# Reading an OsmC binder, mutation by mutation

## The target and its site

Q: What is the target, and where does the binder sit?

A: The target is an osmotically inducible protein, OsmC, from an unclassified member of Candidatus Omnitrophota; the sequence may be one domain of it. OsmC-family proteins are best known for helping bacteria break down organic peroxides. The site is mostly helical, with a greasy, partly aromatic patch beside a charged edge that runs into a loop.

Target sequence: MALEVEIRYLEGEKFEIKSLKSGAKAYIDIRREEGYIPSTPNSSELFLASIGGCVMYYAKLYLVNAGIKFDKLKVRVSGEWTKQPVLMIKDIKVKISTDAELRDRKQAFLRFVHNCPVHNTIINTKEIKIEMEE

Starting binder, a 68-residue minibinder: GMSKKQQEMLAKEIEAMSKNFSDEELKEFKEKFIEKYEKSGVKTDEEFKEFLYDFHNEFLLAQVWKKQ

The predicted pose of the binder on its target:
């Protein structure tokens, strides 16, 4: 089953995201003028959010399936801009915070979460093709 | 064979799963686990626990990917 999204230019530095399967919408705002407070994340933040959302889903799924109660589950994703070897985000870190009692299941939990497909896609993708559509 | 403590660990794991899996899926889990365990060379209760958790992870991951 294929995944497909469309990004459309709206105005200024704002773009619309549309899931082509569901019609669900979200937005990107890349404007970074002094004094301007964007209402939506920029593209790099959404990249980090896609990682965090996938980790969150797998973390929650593990806890529910293992019968472990929790009231708090948070995922924080960070990275650093670098120009070496190219302009990119390096040192991406994902931190999971929870009040769940993992005890001796902590390592198994982390191993399960490492299977999230966004993580797998990042570490296994060699090329992204960019082509003009007719 | 599994020790009594190991049998209890497996039973507890299956009970936790019962909220999210059908009786047929739980039967499949137990049968495939025992088959893999018998080939595993696992000796200690600590090794058994980690083996059980990893098998459970593999089973859950397979179910999650089917639903994607």
């Amino acid at each position: 089953m294929a995944l497909e999204v469309e990004i459309r230019y709206l105005e200024g530095e704002k773009f619309e995201i549309k899931s082509l399967k569901s019609g669900a919408k979200a937005y990107i705002d890349i404007r970074r003028e002094e004094g301007y407070i964007p209402s939506t994340p920029n593209s790099s933040e959404l990249f980090l959010a896609s990682i965090g959302g996938c980790v969150m889903y797998y973390a929650k799924l593990y806890l529910v399936n293992a019968g472990i109660k929790f009231d708090k589950l948070k995922v924080r994703v960070s990275g650093e801009w670098t120009k070496q070897p190219v302009l990119m985000i390096k040192d991406i870190k994902v931190k999971i915070s929870t009040d769940a009692e993992l005890r001796d299941r902590k390592q198994a939990f982390l191993r399960f979460v490492h299977n999230c497909p966004v993580h797998n896609t990042i570490i296994n993708t060699k090329e992204i093709k960019i082509e003009m559509e007719e | 064979g599994m020790s009594k403590k190991q049998q209890e660990m497996l039973a507890k794991e299956i009970e936790a799963m019962s909220k999210n899996f059908s009786d047929e899926e739980l039967k499949e889990f137990k049968e495939k686990f025992i088959e893999k365990y018998e080939k595993s060379g696992v000796k200690t209760d600590e090794e058994f626990k980690e083996f059980l958790y990893d098998f459970h992870n593999e089973f859950l991951l397979a179910q999650v990917w089917k639903k994607q």

On the target, Y58, L61, Y62 and F112 make up much of the greasy patch, while D104, R105 and R111 supply the charge. The binder reaches them mainly with its third helix. There, L60, L61 and V64 cover the patch, K49 pairs with the target's D104, and E50 and D54 pair with its R111. From the binder's first helix, E13 pairs with R105.

Nothing here is measured: a structure prediction model supplies the shapes, and its rating of each interface is the basis for every verdict. Whether any of these designs really binds is unknown.

## E25->Q + H56->F + V64->I

Q: Positions 56 and 64 lie on the binder's third helix and position 25 on its second. What do these three mutations do together?

A: A large predicted gain, so all three carry forward into the parent sequence. H56 only grazes the target's N65 and R105, whereas F56 settles against Y62, N65 and A66. I64 keeps V64's contact with L61 and adds Y58 and F112. Residue 25 has no steady contact either way. Larger nonpolar side chains probably suit this greasy patch, though the gain belongs to the set.

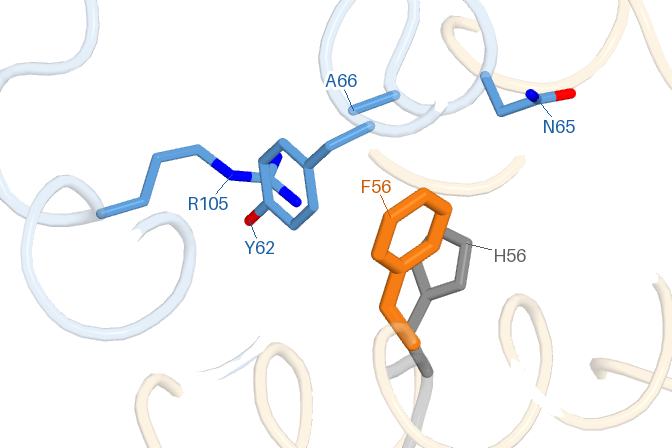
Close-up of H56->F, with the old side chain gray, the new one orange and the target's Y62, N65, A66 and R105 blue. The close-ups each come from a single predicted structure, whose polar contacts are dashed; only those that persist from model to model count as bonds in the text.

## E13->D + A16->R + F56->Y + I64->M

Q: What if the first helix gains an arginine while three contact residues change more gently?

A: This candidate is predicted to be much more harmful than helpful, and the parent sequence stays. D13 loses E13's salt bridge with the target's R105, and R16 brings a second positive charge close to that same arginine. Y56 keeps F56's neighbors and adds hydrogen bonds to the backbone of Y62 and A66; M64 gives up F112. Repulsion between R16 and R105 is a likely contributor, but the mutations are not separated.

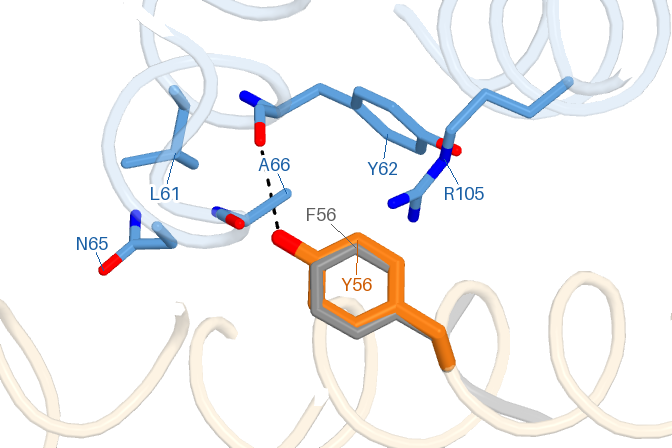
Close-up of F56->Y, with the target's L61, Y62, N65, A66 and R105.

## Y53->W + F56->M + N57->V

Q: Can three neighbors on the third helix be exchanged for other largely nonpolar residues?

A: Predicted affinity falls sharply, and none of the three is kept. W53 touches the target's D104 and R105 but leaves A108, which Y53 reaches. M56 stays near N65 and A66 but loses Y62. V57 still lies against F112, without N57's side-chain hydrogen bond to the backbone of A108. Methionine lacks phenylalanine's aromatic ring, which may weaken the match to Y62.

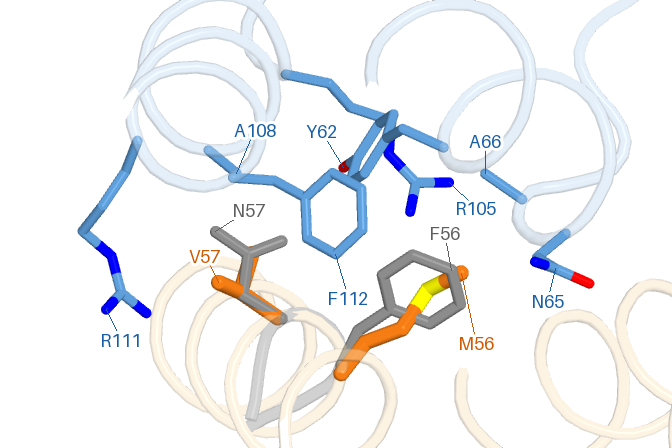
Close-up of N57->V and F56->M, with the target's Y62, N65, A66, R105, A108, R111 and F112.

## E13->V + E50->H + D54->N + F56->E

Q: What follows when three acidic residues are neutralized or replaced and a new one appears at position 56?

A: The model makes this candidate far less likely to bind, so the parent sequence is unchanged. V13 and H50 lose the salt bridges that E13 and E50 make with the target's R105 and R111, and N54 keeps only a hydrogen bond to R111. E56 does gain a salt bridge with R105, but it gives up F56's contacts with Y62, N65 and A66. One new charge pair probably doesn't repay the losses.

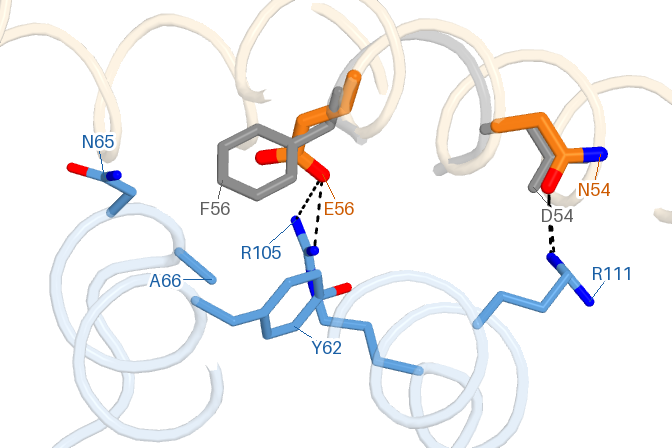
Close-up of F56->E and D54->N, with the target's Y62, N65, A66, R105 and R111.

## Y53->H + F56->D + I64->R

Q: How does the third helix fare with three more polar residues on its contact face?

A: Badly, by the model: a large predicted loss, with nothing carried forward. The prediction gives no trustworthy placement for the new side chains, so only the old contacts can be read. Y53 lies against the target's R105 and A108, F56 against Y62, N65 and A66, and I64 against Y58, L61 and F112. Charged residues at 56 and 64 are probably poor company for so greasy a surface.

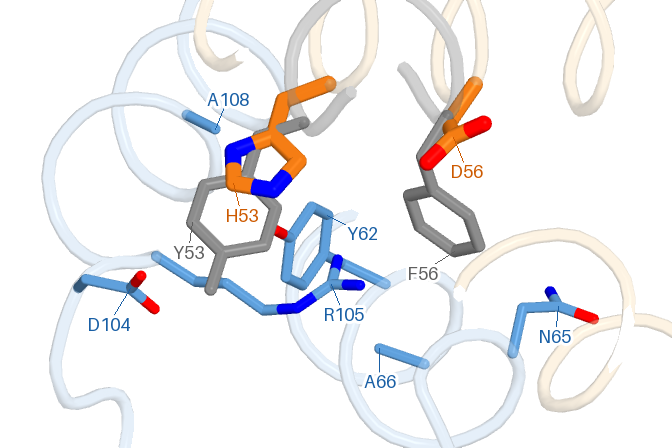
Close-up of Y53->H and F56->D, with the target's Y62, N65, A66, D104, R105 and A108.

## K49->E + E50->Q + D54->N + Q68->R

Q: What if the charges along the third helix are reversed or removed, with one more change in the tail?

A: Predicted affinity falls, plainly though not drastically, and the parent sequence holds. E49 puts a negative charge beside the target's D104, where K49 forms a salt bridge. Q50 and N54 trade salt bridges with R111 for hydrogen bonds, Q50's to the backbone of D104 and N54's to R111. Residue 68 has no firm contact before or after. Repulsion at D104 is a reasonable suspect, not an isolated cause.

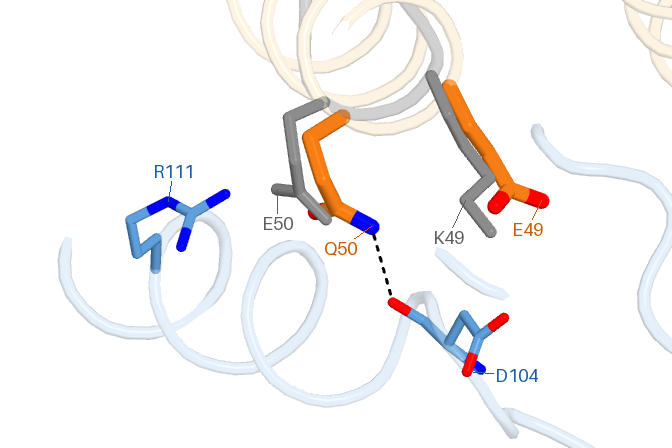
Close-up of E50->Q and K49->E, with the target's D104 and R111.

## E13->V + K49->Q + E50->Q

Q: And if charge is removed at three positions without being reversed?

A: This too is predicted to be harmful, by a plain margin, and is set aside. V13 loses its hold on the target's R105, and Q50 merely grazes R111. Q49 stays against D104 with a hydrogen bond in place of K49's salt bridge. Y53 gains a hydrogen bond to D104, but the total still falls, perhaps because neutral side chains cannot replace the charge attraction.

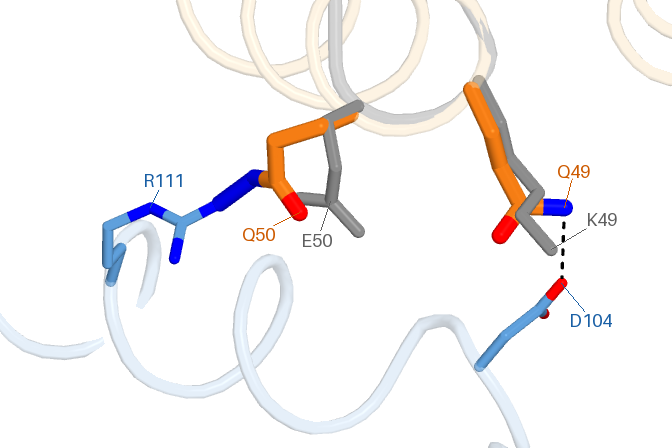
Close-up of K49->Q and E50->Q, with the target's D104 and R111.

## Q6->F + Q25->E + N57->D

Q: Does a change at the interface residue N57 matter when the other two mutations lie away from the target?

A: The set is predicted to be harmless, about level with the parent sequence, which stays as it is. D57 keeps A108 and F112 but loses N57's hydrogen bond to the backbone of A108. Elsewhere, E50's salt bridge with R111 disappears and L61 gains contact with F112. These contacts don't explain why the result is so even.

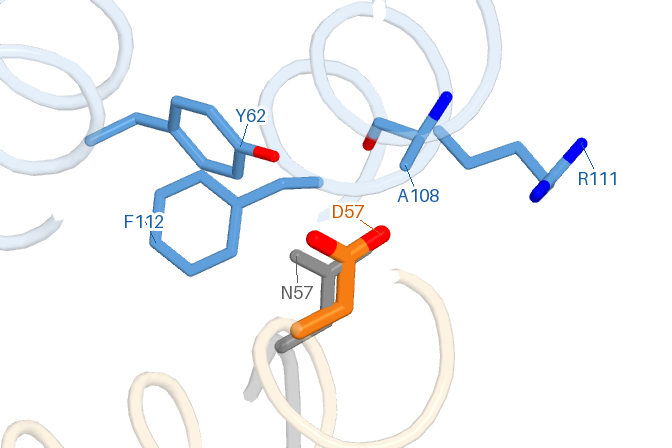
Close-up of N57->D, with the target's Y62, A108, R111 and F112.

## A16->G + N20->Q + K30->A + F55->H

Q: What happens when two first-helix contacts change along with two residues that don't touch the target?

A: Predicted affinity rises by a plain margin, and all four mutations join the parent sequence. G16 forms a backbone-to-backbone hydrogen bond with the target's G67, where A16 only brushes A66 and G67. Q20 keeps N20's place against V64 and N65 but not its hydrogen bond to V64's backbone. Glycine's small size may allow the closer approach, though the contacts can't show how the gain is shared.

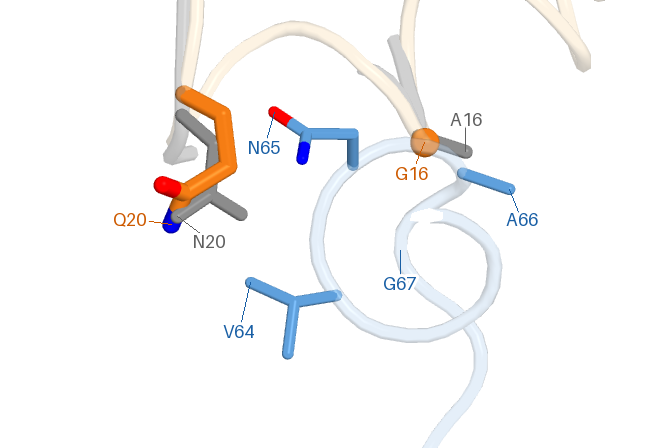
Close-up of N20->Q and A16->G, with the target's V64, N65, A66 and G67.

## F21->G + F56->P + L60->D + L61->T

Q: Can four nonpolar contact residues be replaced at once?

A: Not according to the model, which predicts a large loss; the parent sequence stands. It finds no dependable position for the replacements. What is given up is clear: F21 against the target's N65, F56 against Y62, N65 and A66, L60 against N65 and F112, and L61 against F112 and N115. A charged aspartate at 60 probably sits poorly beside F112.

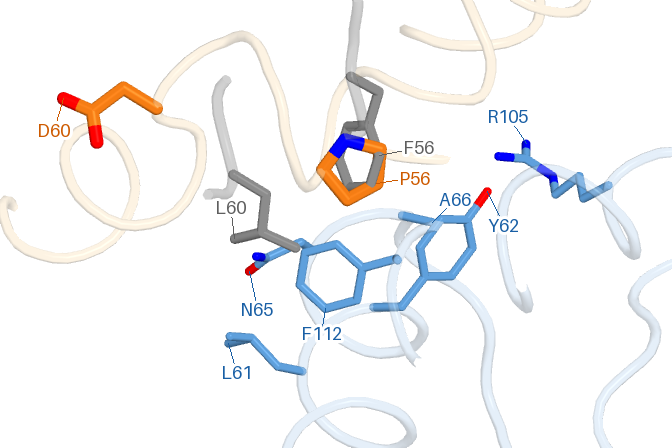
Close-up of F56->P and L60->D, with the target's L61, Y62, N65, A66, R105 and F112.

## M17->F + K49->E + N57->Q + I64->V

Q: Is this mix of one charge reversal and three milder swaps tolerated?

A: It is predicted to be strongly harmful, and nothing is kept. The new contacts can't be read with any confidence. In the parent sequence, K49 pairs with the target's D104, N57 bonds to the backbone of A108, and I64 covers Y58, L61 and F112. Placing E49 near D104 would set like charges against each other, one plausible part of the loss.

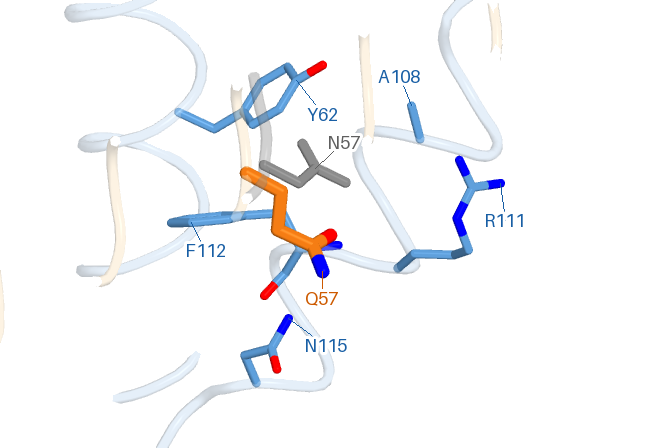
Close-up of N57->Q, with the target's Y62, A108, R111, F112 and N115.

## E13->D + F21->Y + L61->M

Q: What do three conservative swaps do?

A: Less well than their mildness suggests: a plain predicted loss, leaving the parent sequence in place. D13 still pairs with the target's R105, and Y21 still rests against N65. M61 keeps F112 but trades N115 for Y58. With so much preserved, the contacts don't explain the drop.

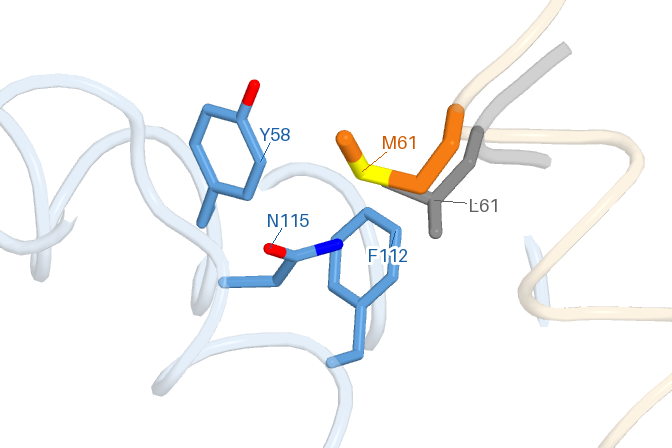
Close-up of L61->M, with the target's Y58, F112 and N115.

## Y53->D + F56->Y + L61->S + I64->Y

Q: What if the third helix takes a charge, a small polar residue and two tyrosines?

A: The model rates it far less likely to bind, and the parent sequence remains. The replacements have no reliable modelled placement. They displace Y53, which bonds to the target's D104 and touches R105 and A108, together with the nonpolar cover from F56, L61 and I64. Small, polar S61 probably fills little of L61's space against F112.

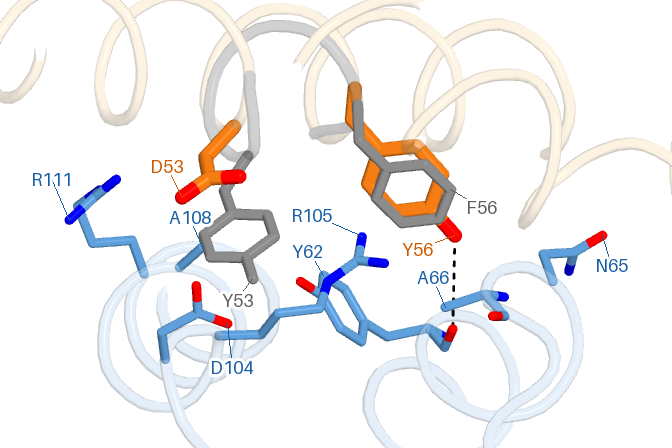
Close-up of F56->Y and Y53->D, with the target's Y62, N65, A66, D104, R105, A108 and R111.

## F21->M + K49->Y + L60->N

Q: Do contacts that look similar guarantee a similar result?

A: Not here: predicted affinity falls steeply and no mutation is retained. M21 still meets the target's N65, and N60 keeps N65 and F112 while adding a hydrogen bond to N65. Y49, however, only skims D104. Tyrosine lacks lysine's positive charge, so the lost salt bridge may be part of the cost.

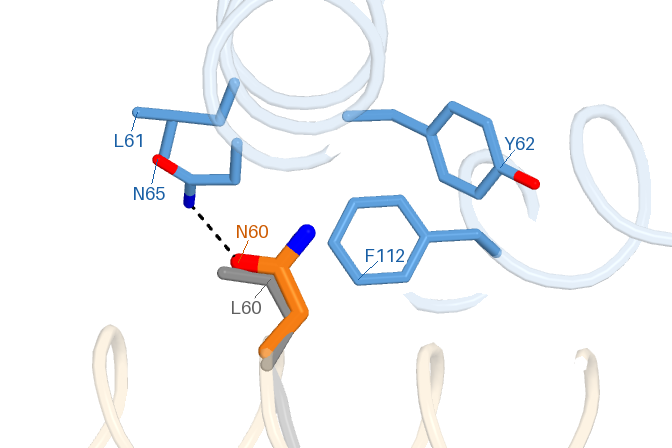
Close-up of L60->N, with the target's L61, Y62, N65 and F112.

## G16->K + Q20->F + F21->N + Y53->D

Q: How does the first helix's end respond to a lysine, with three other contacts altered?

A: With a large predicted loss, so G16 and the rest of the parent sequence stay. K16 loses the backbone bond to the target's G67 and crowds R105 with like charge. F20 keeps V64 and N65, N21 hardly reaches N65, and D53 retains only A108. The repulsion at R105 probably contributes.

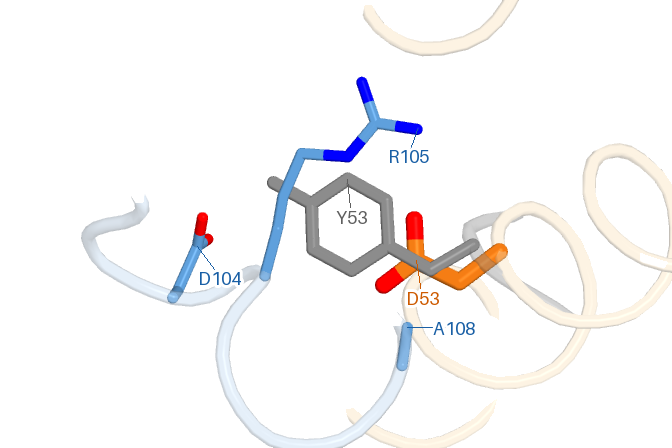
Close-up of Y53->D, with the target's D104, R105 and A108.

## K5->T + E35->A + Q63->E + W65->R

Q: Can mutations with no steady contact with the target change the prediction?

A: Yes, they are predicted to be helpful as a set, by a plain margin, and all four enter the parent sequence. None of the positions, one on the first helix, one on the second and two on the third, holds the target before or after. The contacts therefore offer no explanation.

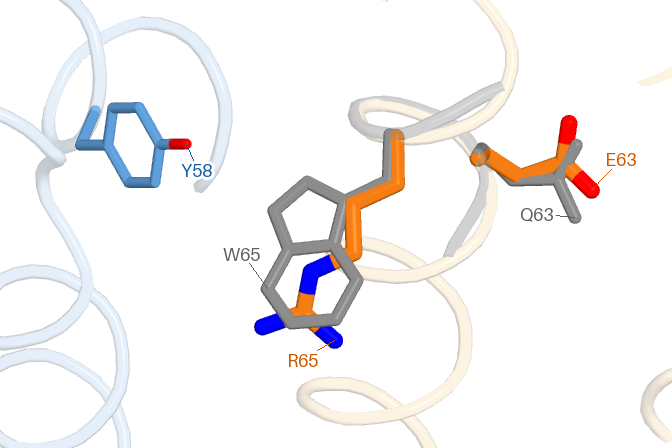
Close-up of W65->R and Q63->E, with the target's Y58.

## Q20->R + Y53->I + D54->V + F56->W

Q: Will a larger aromatic at 56 work alongside changes at 20, 53 and 54?

A: The prediction is a large loss, and the parent sequence is kept. No new contact is modelled reliably. D54 gives up its salt bridge with the target's R111, and uncharged V54 cannot restore it, which may account for some of the fall. Whether W56 alone would be tolerated remains open.

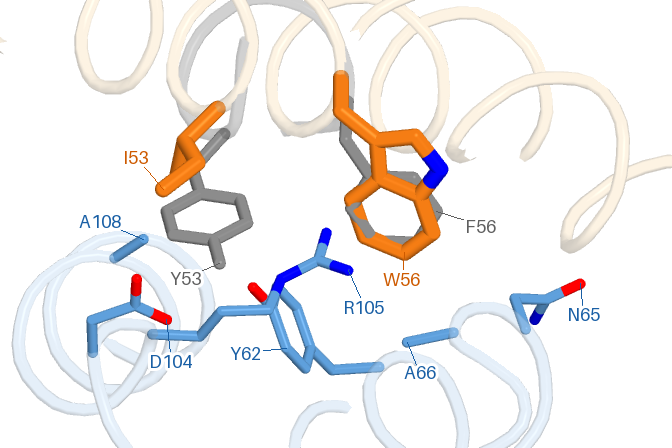
Close-up of F56->W and Y53->I, with the target's Y62, N65, A66, D104, R105 and A108.

## M17->L + Q20->F + L60->Y + Q68->I

Q: Does extra nonpolar or aromatic bulk help around the patch?

A: This combination is predicted to be very harmful, and the parent sequence is unchanged. The model offers no firm placement for it. L60 normally lies against the target's N65 and F112, and Q20 against V64 and N65. Y60 is larger than leucine and may not fit the same space, but the four mutations can't be told apart.

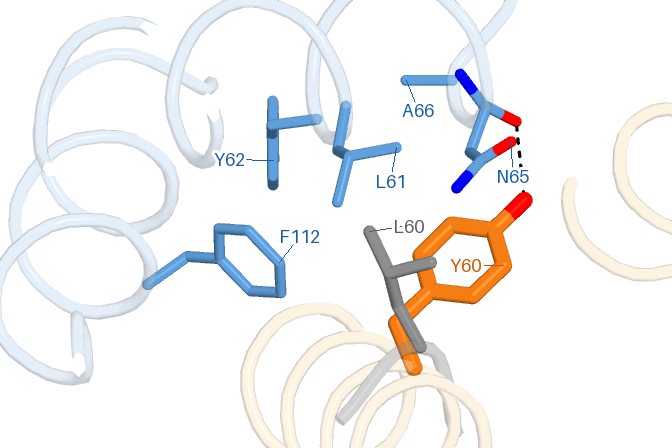
Close-up of L60->Y, with the target's L61, Y62, N65, A66 and F112.

## The best sequence

Q: Which sequence is the overall best?

A: It is the parent sequence as it stands after K5->T + E35->A + Q63->E + W65->R, added to the two earlier sets that were carried forward. Its predicted gain over the starting binder is large.

Final binder: GMSKTQQEMLAKEIEGMSKQFSDEQLKEFAEKFIAKYEKSGVKTDEEFKEFLYDHFNEFLLAEIRKKQ

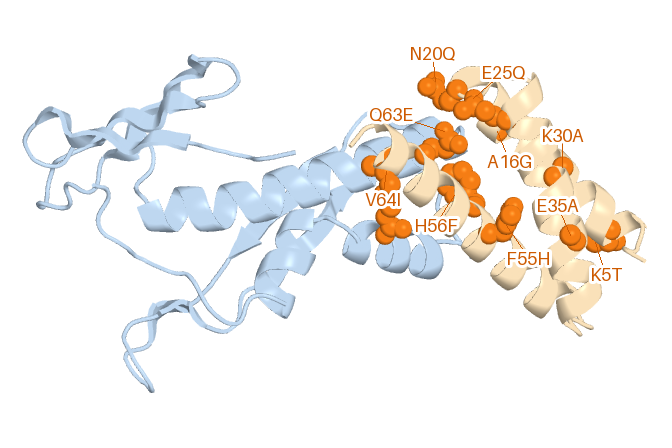
The whole final complex, with the target pale blue, the binder pale orange and the side chains that differ from the start shown as orange spheres.

## What this target wants from a binder

Q: Which positions carry the interface, and what should each one be?

A: The predictions favor a nonpolar face on the third helix: F56 against the target's Y62, N65 and A66, with L60, L61 and I64 around L61, F112 and their neighbors. Every replacement tried for F56 belongs to a candidate with a large predicted loss, but always in company, so tyrosine or tryptophan there is unproven rather than excluded. Y53 carries the same caution.

Beside that face, charges should complement the target: positive K49 toward D104, and negative E13, E50 and D54 toward R105 and R111. Candidates that remove or reverse these charges all fare worse, though never through one isolated mutation. At 16, glycine appears in a predicted gain, while arginine and lysine, both close to R105, appear in large losses. Q20 is favored over the phenylalanine and arginine tried there, again only in combination. N57 looks more flexible, since aspartate comes out about even.

What to avoid, then, is positive charge near R105, negative charge near D104, and polar or charged residues in the greasy center. Positions away from the target deserve attention too, because one set of them brings a predicted gain that contacts don't explain.